The target is a protein from a Marinimicrobia bacterium, annotated as containing a secretion system C-terminal sorting domain.

Its sequence, which may cover just one domain, is: MALPSVFALHQNYPNPFNPVTTINYDLPKEADVVIRIHDIMGREIVELVNDNQLPGYKTVNWNGINANGLPVSAGMYFYSIHAGEFHSVRKMIFLK

The binder is a nanobody that starts as: EVQLVESGGGLVQAGGSLRLSCVASGITDDLKNTAWYRQPPGNERDWVATIFGEETFYADSVKGRFTVSRDNAKNTLYLQMNSLEPEDTATYYCWDIERFIWGQGTLVTVSS

Here is the predicted structure of the unmutated complex.
């Protein structure tokens, strides 16, 4: 299977979502990856990924649960990736 | 080293306007994911506005009066504050959401 040629953060699917969405991202080379969810106020909701990852097409899910194991309100949220010098952000809509 | 510097604060009469700036140094990015907060004297920091990607969001208390904008060429975020009220008196901070970096703040005082 060919590896990705560029870093990418893709739109989550489904969107809007209830209760789970999938976030796909591409790593053309090994990187320290951090993926975080934020609310519209910029507060961190949860850190989904924080580890070193090998190249490939990657996936992580989010189920609307914050870092304390509690459900969040319906609304708009942002997810961001940092992978080496690559960084990107997208929005998603959580329905109840 | 990444640093955020706010400027444009000062004393203004009620009904007046000010424009705050937030300039990033050490970053080649364009401040895509930044928020404005304010801290009234003796109180906790309150959220004012967020720019996230291409979208903007505002606290109810400032909607219609404040506008956030970005100048990518200058790596600068602006907060245009119109129709200022004494309740807007606060130190205003910009905050880089992804890097968790606060600026030093700029004081806005609105007199009656």
């Amino acid at each position: 299977m060919a590896l990705p040629s560029v870093f990418a953060l893709h739109q989550n699917y489904p969107n809007p979502f209830n209760p789970v969405t999938t976030i796909n991202y591409d790593l053309p080379k090994e990187a320290d990856v951090v993926i975080r969810i934020h609310d519209i106020m910029g507060r961190e909701i949860v850190e989904l990924v924080n580890d070193n990852q090998l190249p490939g097409y990657k996936t992580v899910n989010w189920n609307g649960i914050n870092a304390n194991g509690l459900p969040v309100s319906a609304g708009m949220y942002f997810y961001s990736i940092h992978a080496g010098e690559f960084h990107s952000v997208r929005k998603m809509i959580f329905l109840k | 080293e990444v640093q955020l510097v706010e400027s444009g604060g000062g004393l203004v009469q009620a009904g007046g306007s000010l424009r705050l700036s937030c300039v990033a140094s050490g970053i080649t990015d364009d401040l895509k994911n930044t928020a404005w907060y304010r801290q009234p004297p003796g109180n906790e920091r309150d959220w004012v506005a967020t720019i996230f990607g291409e979208e903007t969001f505002y606290a109810d208390s400032v909607k219609g009066r404040f506008t956030v904008s970005r100048d990518n060429a200058k790596n600068t975020l602006y907060l245009q504050m119109n129709s200022l009220e004494p309740e807007d008196t606060a130190t205003y901070y910009c905050w880089d959401i992804e890097r968790f970096i606060w600026g030093q703040g700029t004081l806005v005082t609105v007199s009656s």

The site spans strand residues of the target, including His38, Phe78, His87 and Lys91, and a loop running from Ile40 to Arg43. Numbering is sequential along each chain rather than by an antibody scheme. All structures and binding changes here are computed, and none has been checked by experiment. Each candidate carries mutations in the binder and is compared with the baseline, the best design so far.

What does F100W do in CDR3? The modelled interface improves greatly, making this the baseline. Phe100 lay against the target's Arg36. Tryptophan keeps that contact, extends to Val34, Ser80 and His82, and hydrogen bonds with His38 and Ser80. Its broader ring and NH group probably suit this partly polar patch.

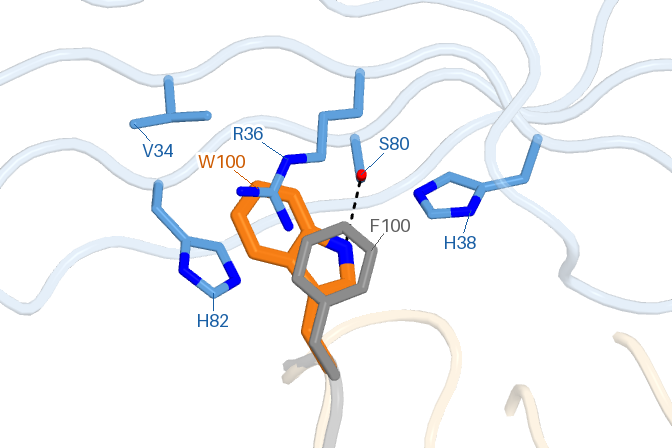
F100W by target Val34, Arg36, His38, Ser80 and His82, with the old binder overlaid on the new pose, the old side chain gray, the new one orange and the target blue. These views use one predicted model apiece and draw its polar contacts as dashes; the text follows the consensus of the predictions, so the two can differ.

How does F52L+E98S+W100Y fare? It is predicted to be severely damaging. The mutations shrink the binder's Phe52, which met target Phe78 and Val89 through Lys91, along with Glu98, which met His87 through Val89, and the new tryptophan. No reliable binding geometry emerges, so the blame cannot be divided.

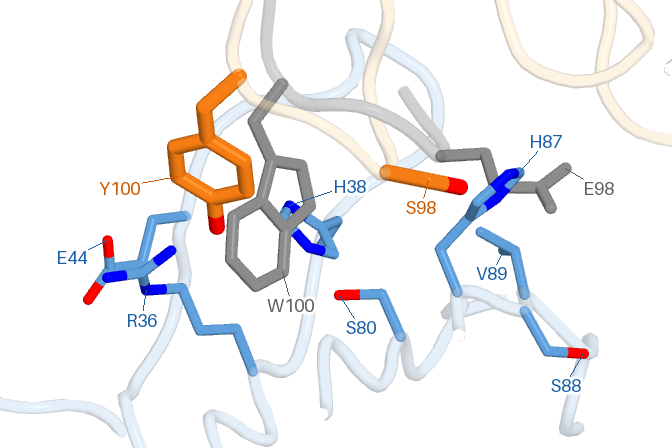
W100Y and E98S with target Arg36, His38, His87, Ser88 and Val89.

What about N33P+R99H? This candidate is far superior by the score and becomes the baseline. In CDR1, Asn33 touched target Val89, while proline also reaches Phe78, plausibly a better match for that nonpolar surface. In CDR3, histidine rests against target His87 as arginine did. Some contacts lapse elsewhere, and neither mutation can be credited alone.

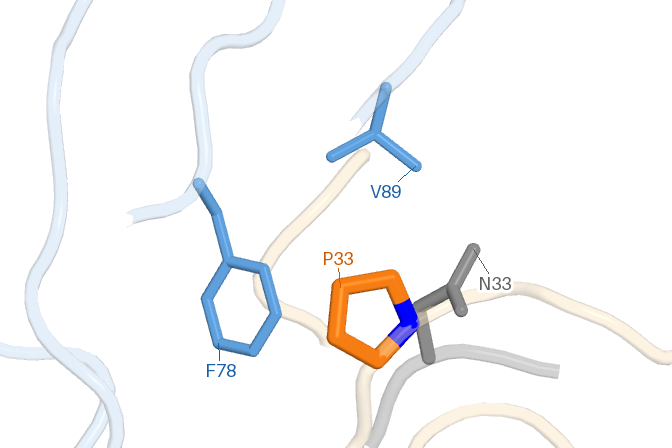
N33P beside target Phe78 and Val89.

Can CDR3 take W95S+I97L? The modelled interface deteriorates sharply. Trp95 lay against target Gly42 and hydrogen bonded to its backbone, whereas serine makes no lasting contact. Leucine at 97 keeps the target's Gly42 and Phe78 but loses His38. Either loss could matter.

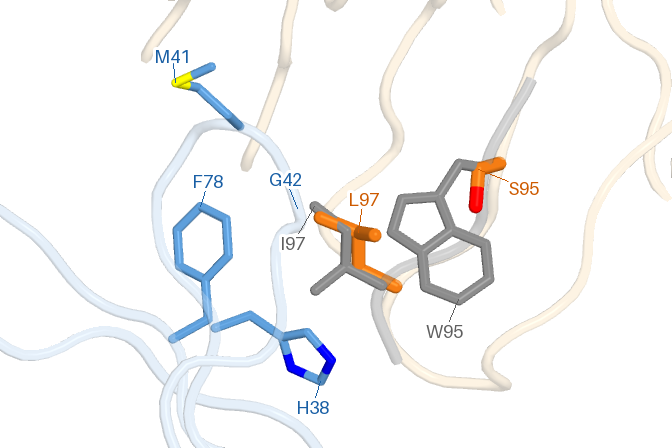
I97L and W95S with target His38, Met41, Gly42 and Phe78.

What happens with I97R? It is predicted to be strongly deleterious, and the model cannot place the binder with confidence. Ile97 sat among target His38, Gly42 and Phe78, a niche that probably has little room for a long, charged side chain.

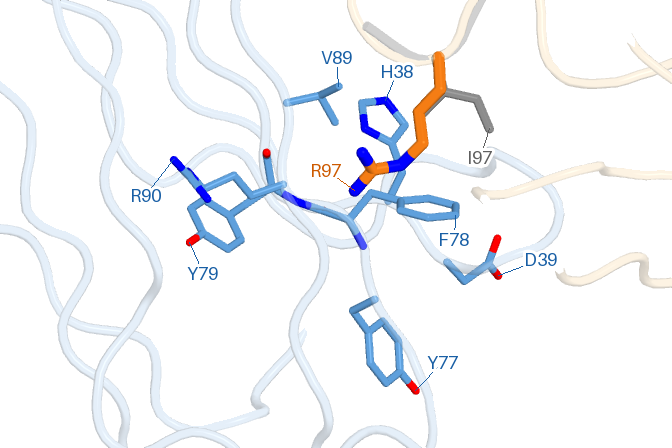
I97R overlaid on the earlier design's pose, with target His38, Phe78, Val89 and Arg90.

How does P33V+F52Y+F57H compare? It is predicted to be neutral, so the baseline stays. Valine covers target Phe78 and Val89 as proline did. In CDR2, Tyr52 retains the target's Phe78 and Lys91, while His57 keeps Ile40 but gives up Met76. Similar shapes may explain the similar result.

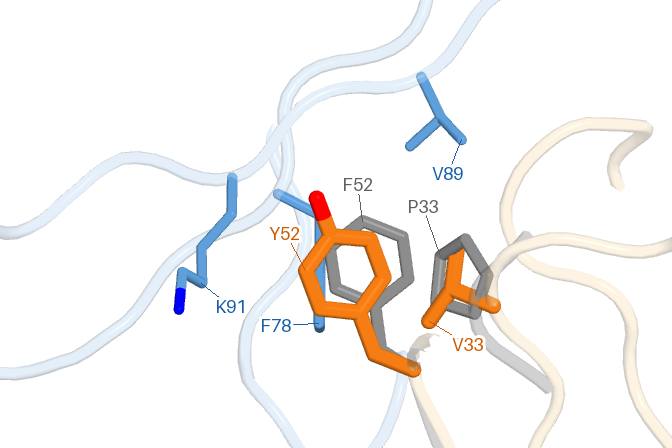
P33V and F52Y with target Phe78, Val89 and Lys91.

Does W95I make a difference? It is far inferior by the score. Isoleucine forms no persistent target contact, forfeiting both the packing and the hydrogen bond at Gly42, and the binder's Trp100 loses target Ser80. Hydrophobicity alone seems insufficient: a glycine leaves backbone exposed, which suits a flat ring with a hydrogen bond donor.

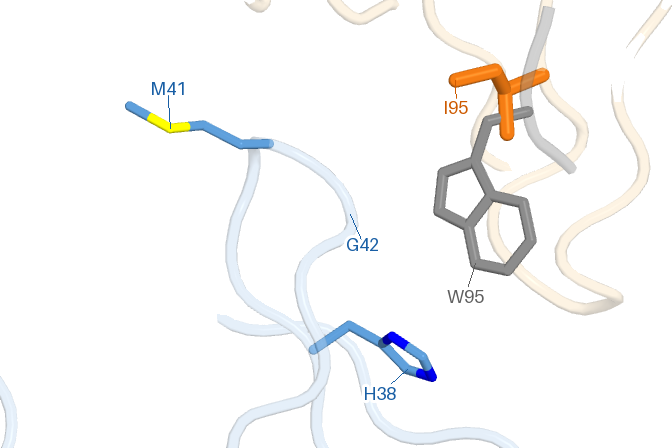
W95I near target His38, Met41 and Gly42.

What comes of H99N? It is predicted to be tolerated, without displacing the baseline. Histidine lay against target His87, and asparagine hydrogen bonds to it instead, apparently an even trade.

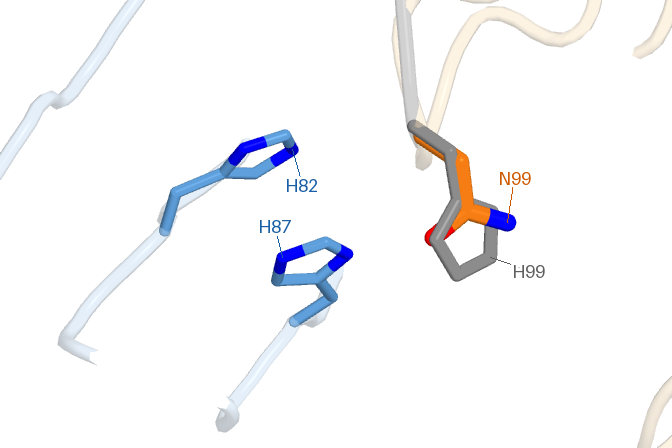
H99N beside target His82 and His87.

And I97M? The modelled interface deteriorates greatly. Methionine still meets target Gly42 and Phe78 but misses His38. Since it is also hydrophobic, the niche probably depends on isoleucine's compact, branched shape.

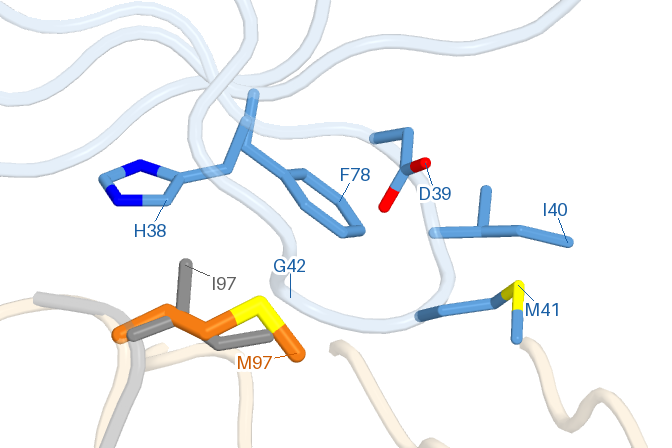
I97M with target His38 through Gly42 and Phe78.

Where does A35P+I97A+H99R lead? It is predicted to be very damaging. Proline at 35 presses closer to target Met41 than alanine did, and Arg99 keeps target His87. Ala97, however, reaches only the target's Phe78, and the binder's Trp95 loses its hydrogen bond to Gly42. An underfilled niche is plausible, though these mutations are not separated.

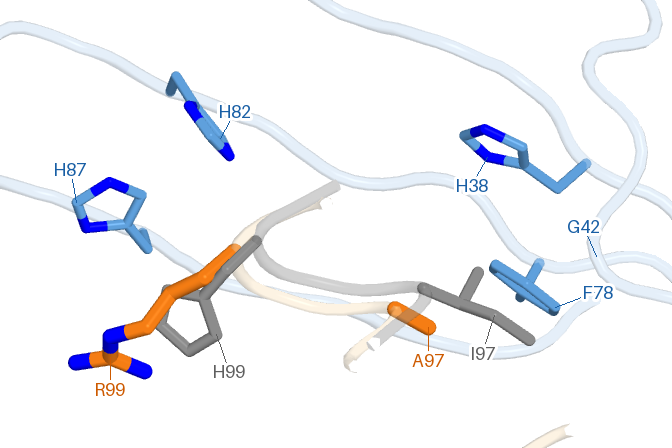
I97A and H99R with target His38, Gly42, Phe78, His82 and His87.

What is the effect of K32R+F52Y+H99Y? It is predicted to be beneficial, and all three mutations enter the baseline. Arg32 in CDR1 only grazes target Val89, as lysine did. Tyr52 keeps the target's Phe78 and Lys91, and Tyr99 keeps His87. These unchanged partners do not explain the gain or single out its source.

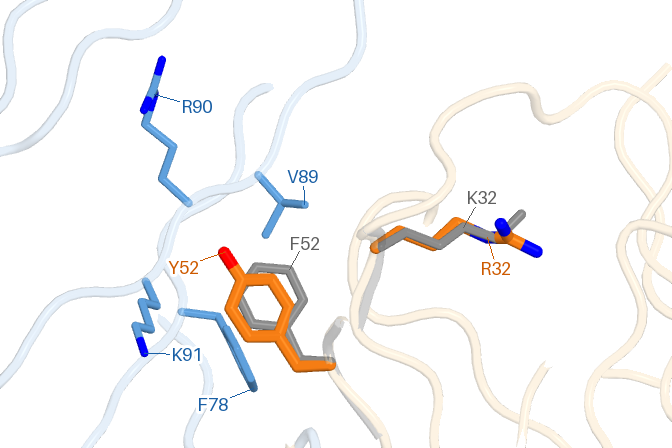
F52Y and K32R with target Phe78, Val89, Arg90 and Lys91.

How about E55D+W100Q? This candidate is much inferior by the score. Aspartate in CDR2 preserves the salt bridge to target Lys91. Glutamine, though, replaces tryptophan's broad coverage with a hydrogen bond to target His38, making it the likelier cause. The binder's Trp95 also loses its hydrogen bond to target Gly42.

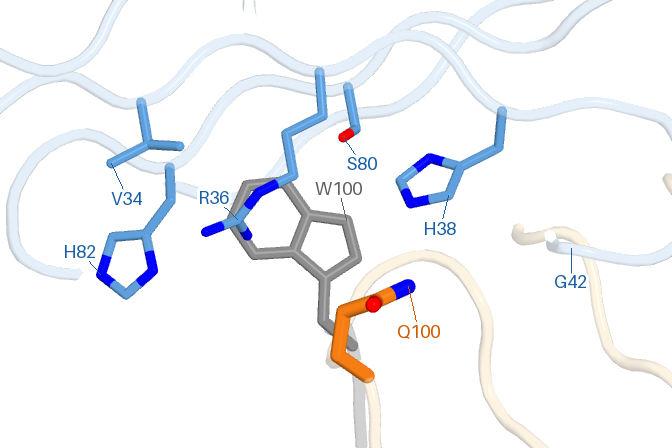
W100Q with target Val34, Arg36, His38, Gly42, Ser80 and His82.

What does Y99W change? It is predicted to be neutral, and Tyr99 stays. Either ring leans on target His87, and the larger one finds no additional partner.

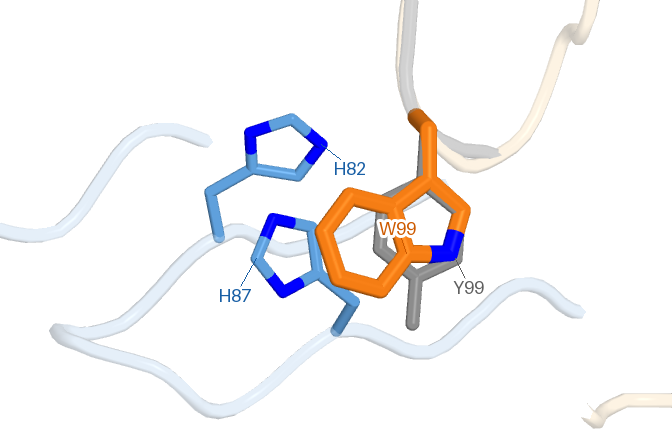
Y99W beside target His82 and His87.

How does the binder respond to A35L+T50I+E55P? The mutations are predicted to be highly deleterious, with no dependable placement on the target. Leucine adds bulk where Ala35 skimmed target Met41. Isoleucine lacks the hydroxyl of Thr50, which hydrogen bonded to the target's Ile40 backbone, and proline cannot form Glu55's salt bridge with target Lys91. Any of these could contribute.

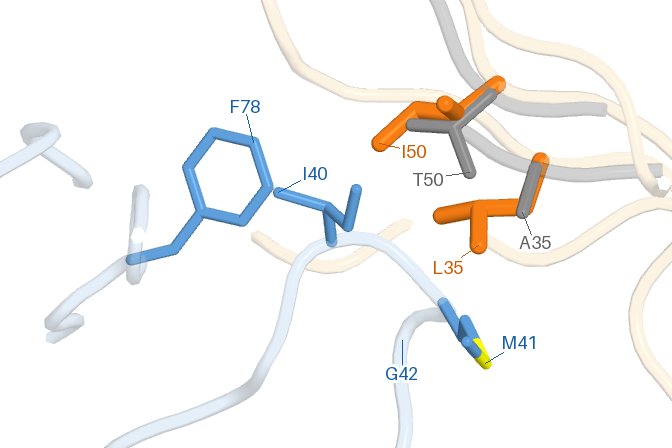
T50I and A35L with target Ile40, Met41, Gly42 and Phe78.

What follows from F57Q+I97H? The modelled interface deteriorates badly. Gln57 keeps target Ile40 but loses Met76, and His97 keeps target Gly42 and Phe78 but loses His38. The binder's Trp95 and Glu98 also shed hydrogen bonds to the target backbone. Given the earlier single mutations, position 97 is the stronger suspect.

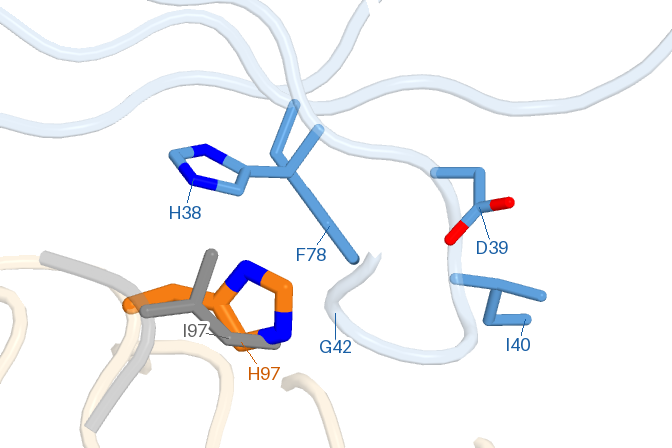
I97H with target His38, Asp39, Ile40, Gly42 and Phe78.

Does P33F matter? It is inferior by the score. The ring keeps target Phe78 but leaves Val89 for Ile40, Met41 and Gly42. Although some contacts form elsewhere, the binder's Ile97 loses target Phe78, and its Thr50 loses packing against target Ile40. The added bulk appears to displace useful neighbours.

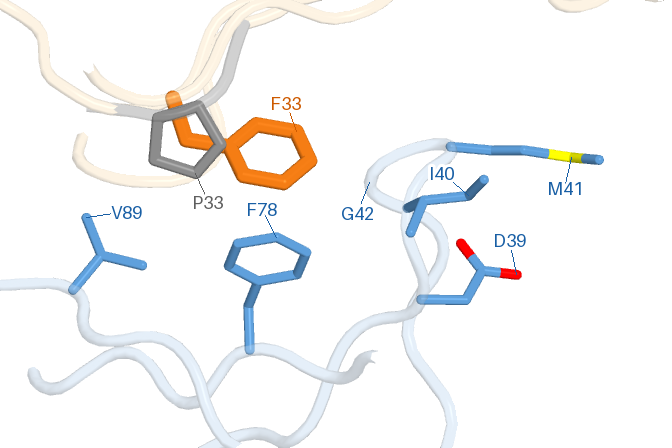
P33F with target Asp39 through Gly42, Phe78 and Val89.

What about Y99L? It is predicted to be tolerated, leaving the baseline in place. Leucine lies against target His87 just as tyrosine does, and the binder's Glu98 gains a hydrogen bond to that histidine. An aromatic ring seems optional here.

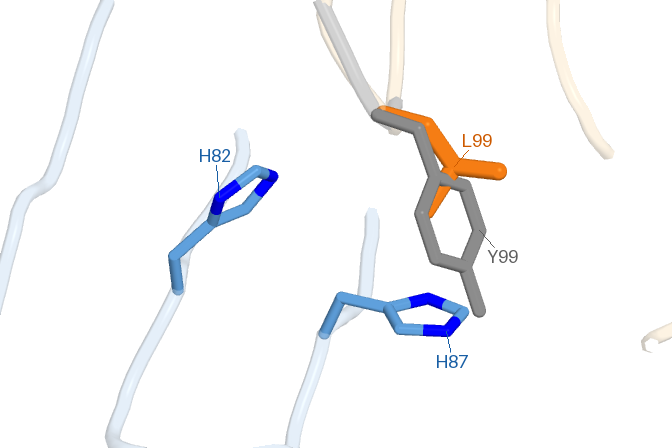
Y99L beside target His82 and His87.

How does E55D+E98L+Y99R turn out? The modelled interface is essentially unchanged, and so is the baseline. Asp55 holds the salt bridge to target Lys91 and adds Met76, while Arg99 merely brushes target His82 and His87. Leu98 loses a hydrogen bond to the target's Ser88 but keeps its backbone bond to His82 and its packing along His87 through Val89. Its charge therefore looks dispensable, at least in this combination.

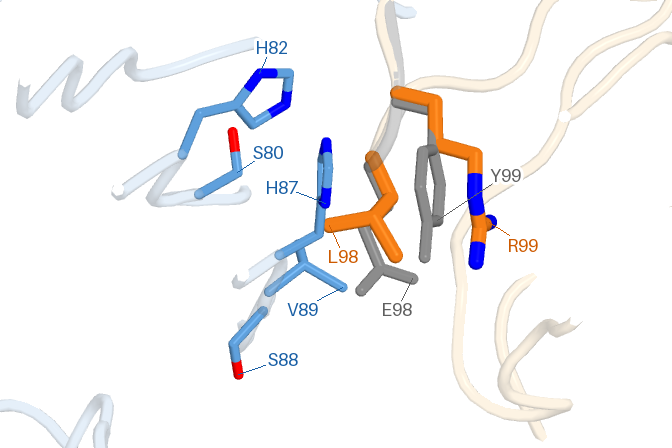
E98L and Y99R with target Ser80, His82, His87, Ser88 and Val89.

What does W100Q do by itself? It is predicted to be severely damaging. Glutamine touches only target His38, abandoning Val34, Arg36, Ser80 and His82. It is thus enough for a large loss without E55D, probably because a slim polar side chain cannot cover the patch.

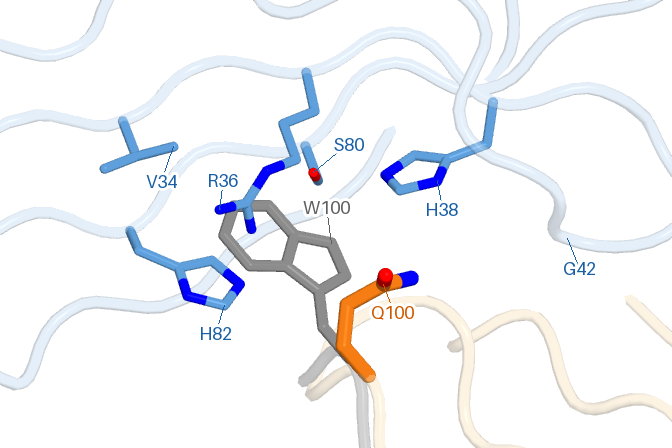
W100Q alone, with target Val34, Arg36, His38, Gly42, Ser80 and His82.

The best design overall carries K32R+N33P+F52Y+R99Y+F100W relative to the start. It is far superior by the score, and its interface is modelled with confidence.

Its sequence is: EVQLVESGGGLVQAGGSLRLSCVASGITDDLRPTAWYRQPPGNERDWVATIYGEETFYADSVKGRFTVSRDNAKNTLYLQMNSLEPEDTATYYCWDIEYWIWGQGTLVTVSS

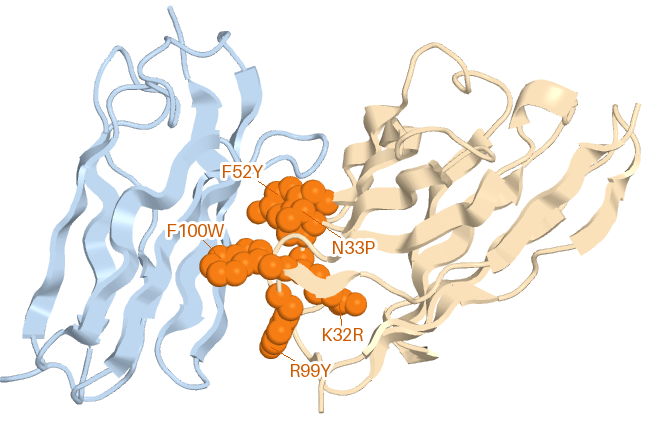
The final complex, with the target pale blue, the binder pale orange and side chains that differ from the start as orange spheres.

The predictions favor an interface built around the binder's Trp95, Ile97 and Trp100. Trp100 spreads across the target's strands from Val34 to His82 and hydrogen bonds to Ser80. Trp95 supplies a flat ring and a hydrogen bond at target Gly42. Ile97 fits among target His38, Gly42 and Phe78, and every replacement that could be placed lost His38.

Around this core, the models favor a compact nonpolar residue at binder position 33, facing target Phe78 and Val89, and an aromatic ring at 52, facing Phe78 and Lys91. The best design also keeps an acid at 55 for target Lys91, and hydrogen bonds from Tyr37 and Thr50 to the target's loop backbone, though these were never tested alone. Position 99 accepts varied side chains beside target His87, and 98 may have some freedom too. The predictions argue against shrinking either tryptophan, reshaping or charging Ile97, and crowding position 33 with a large ring.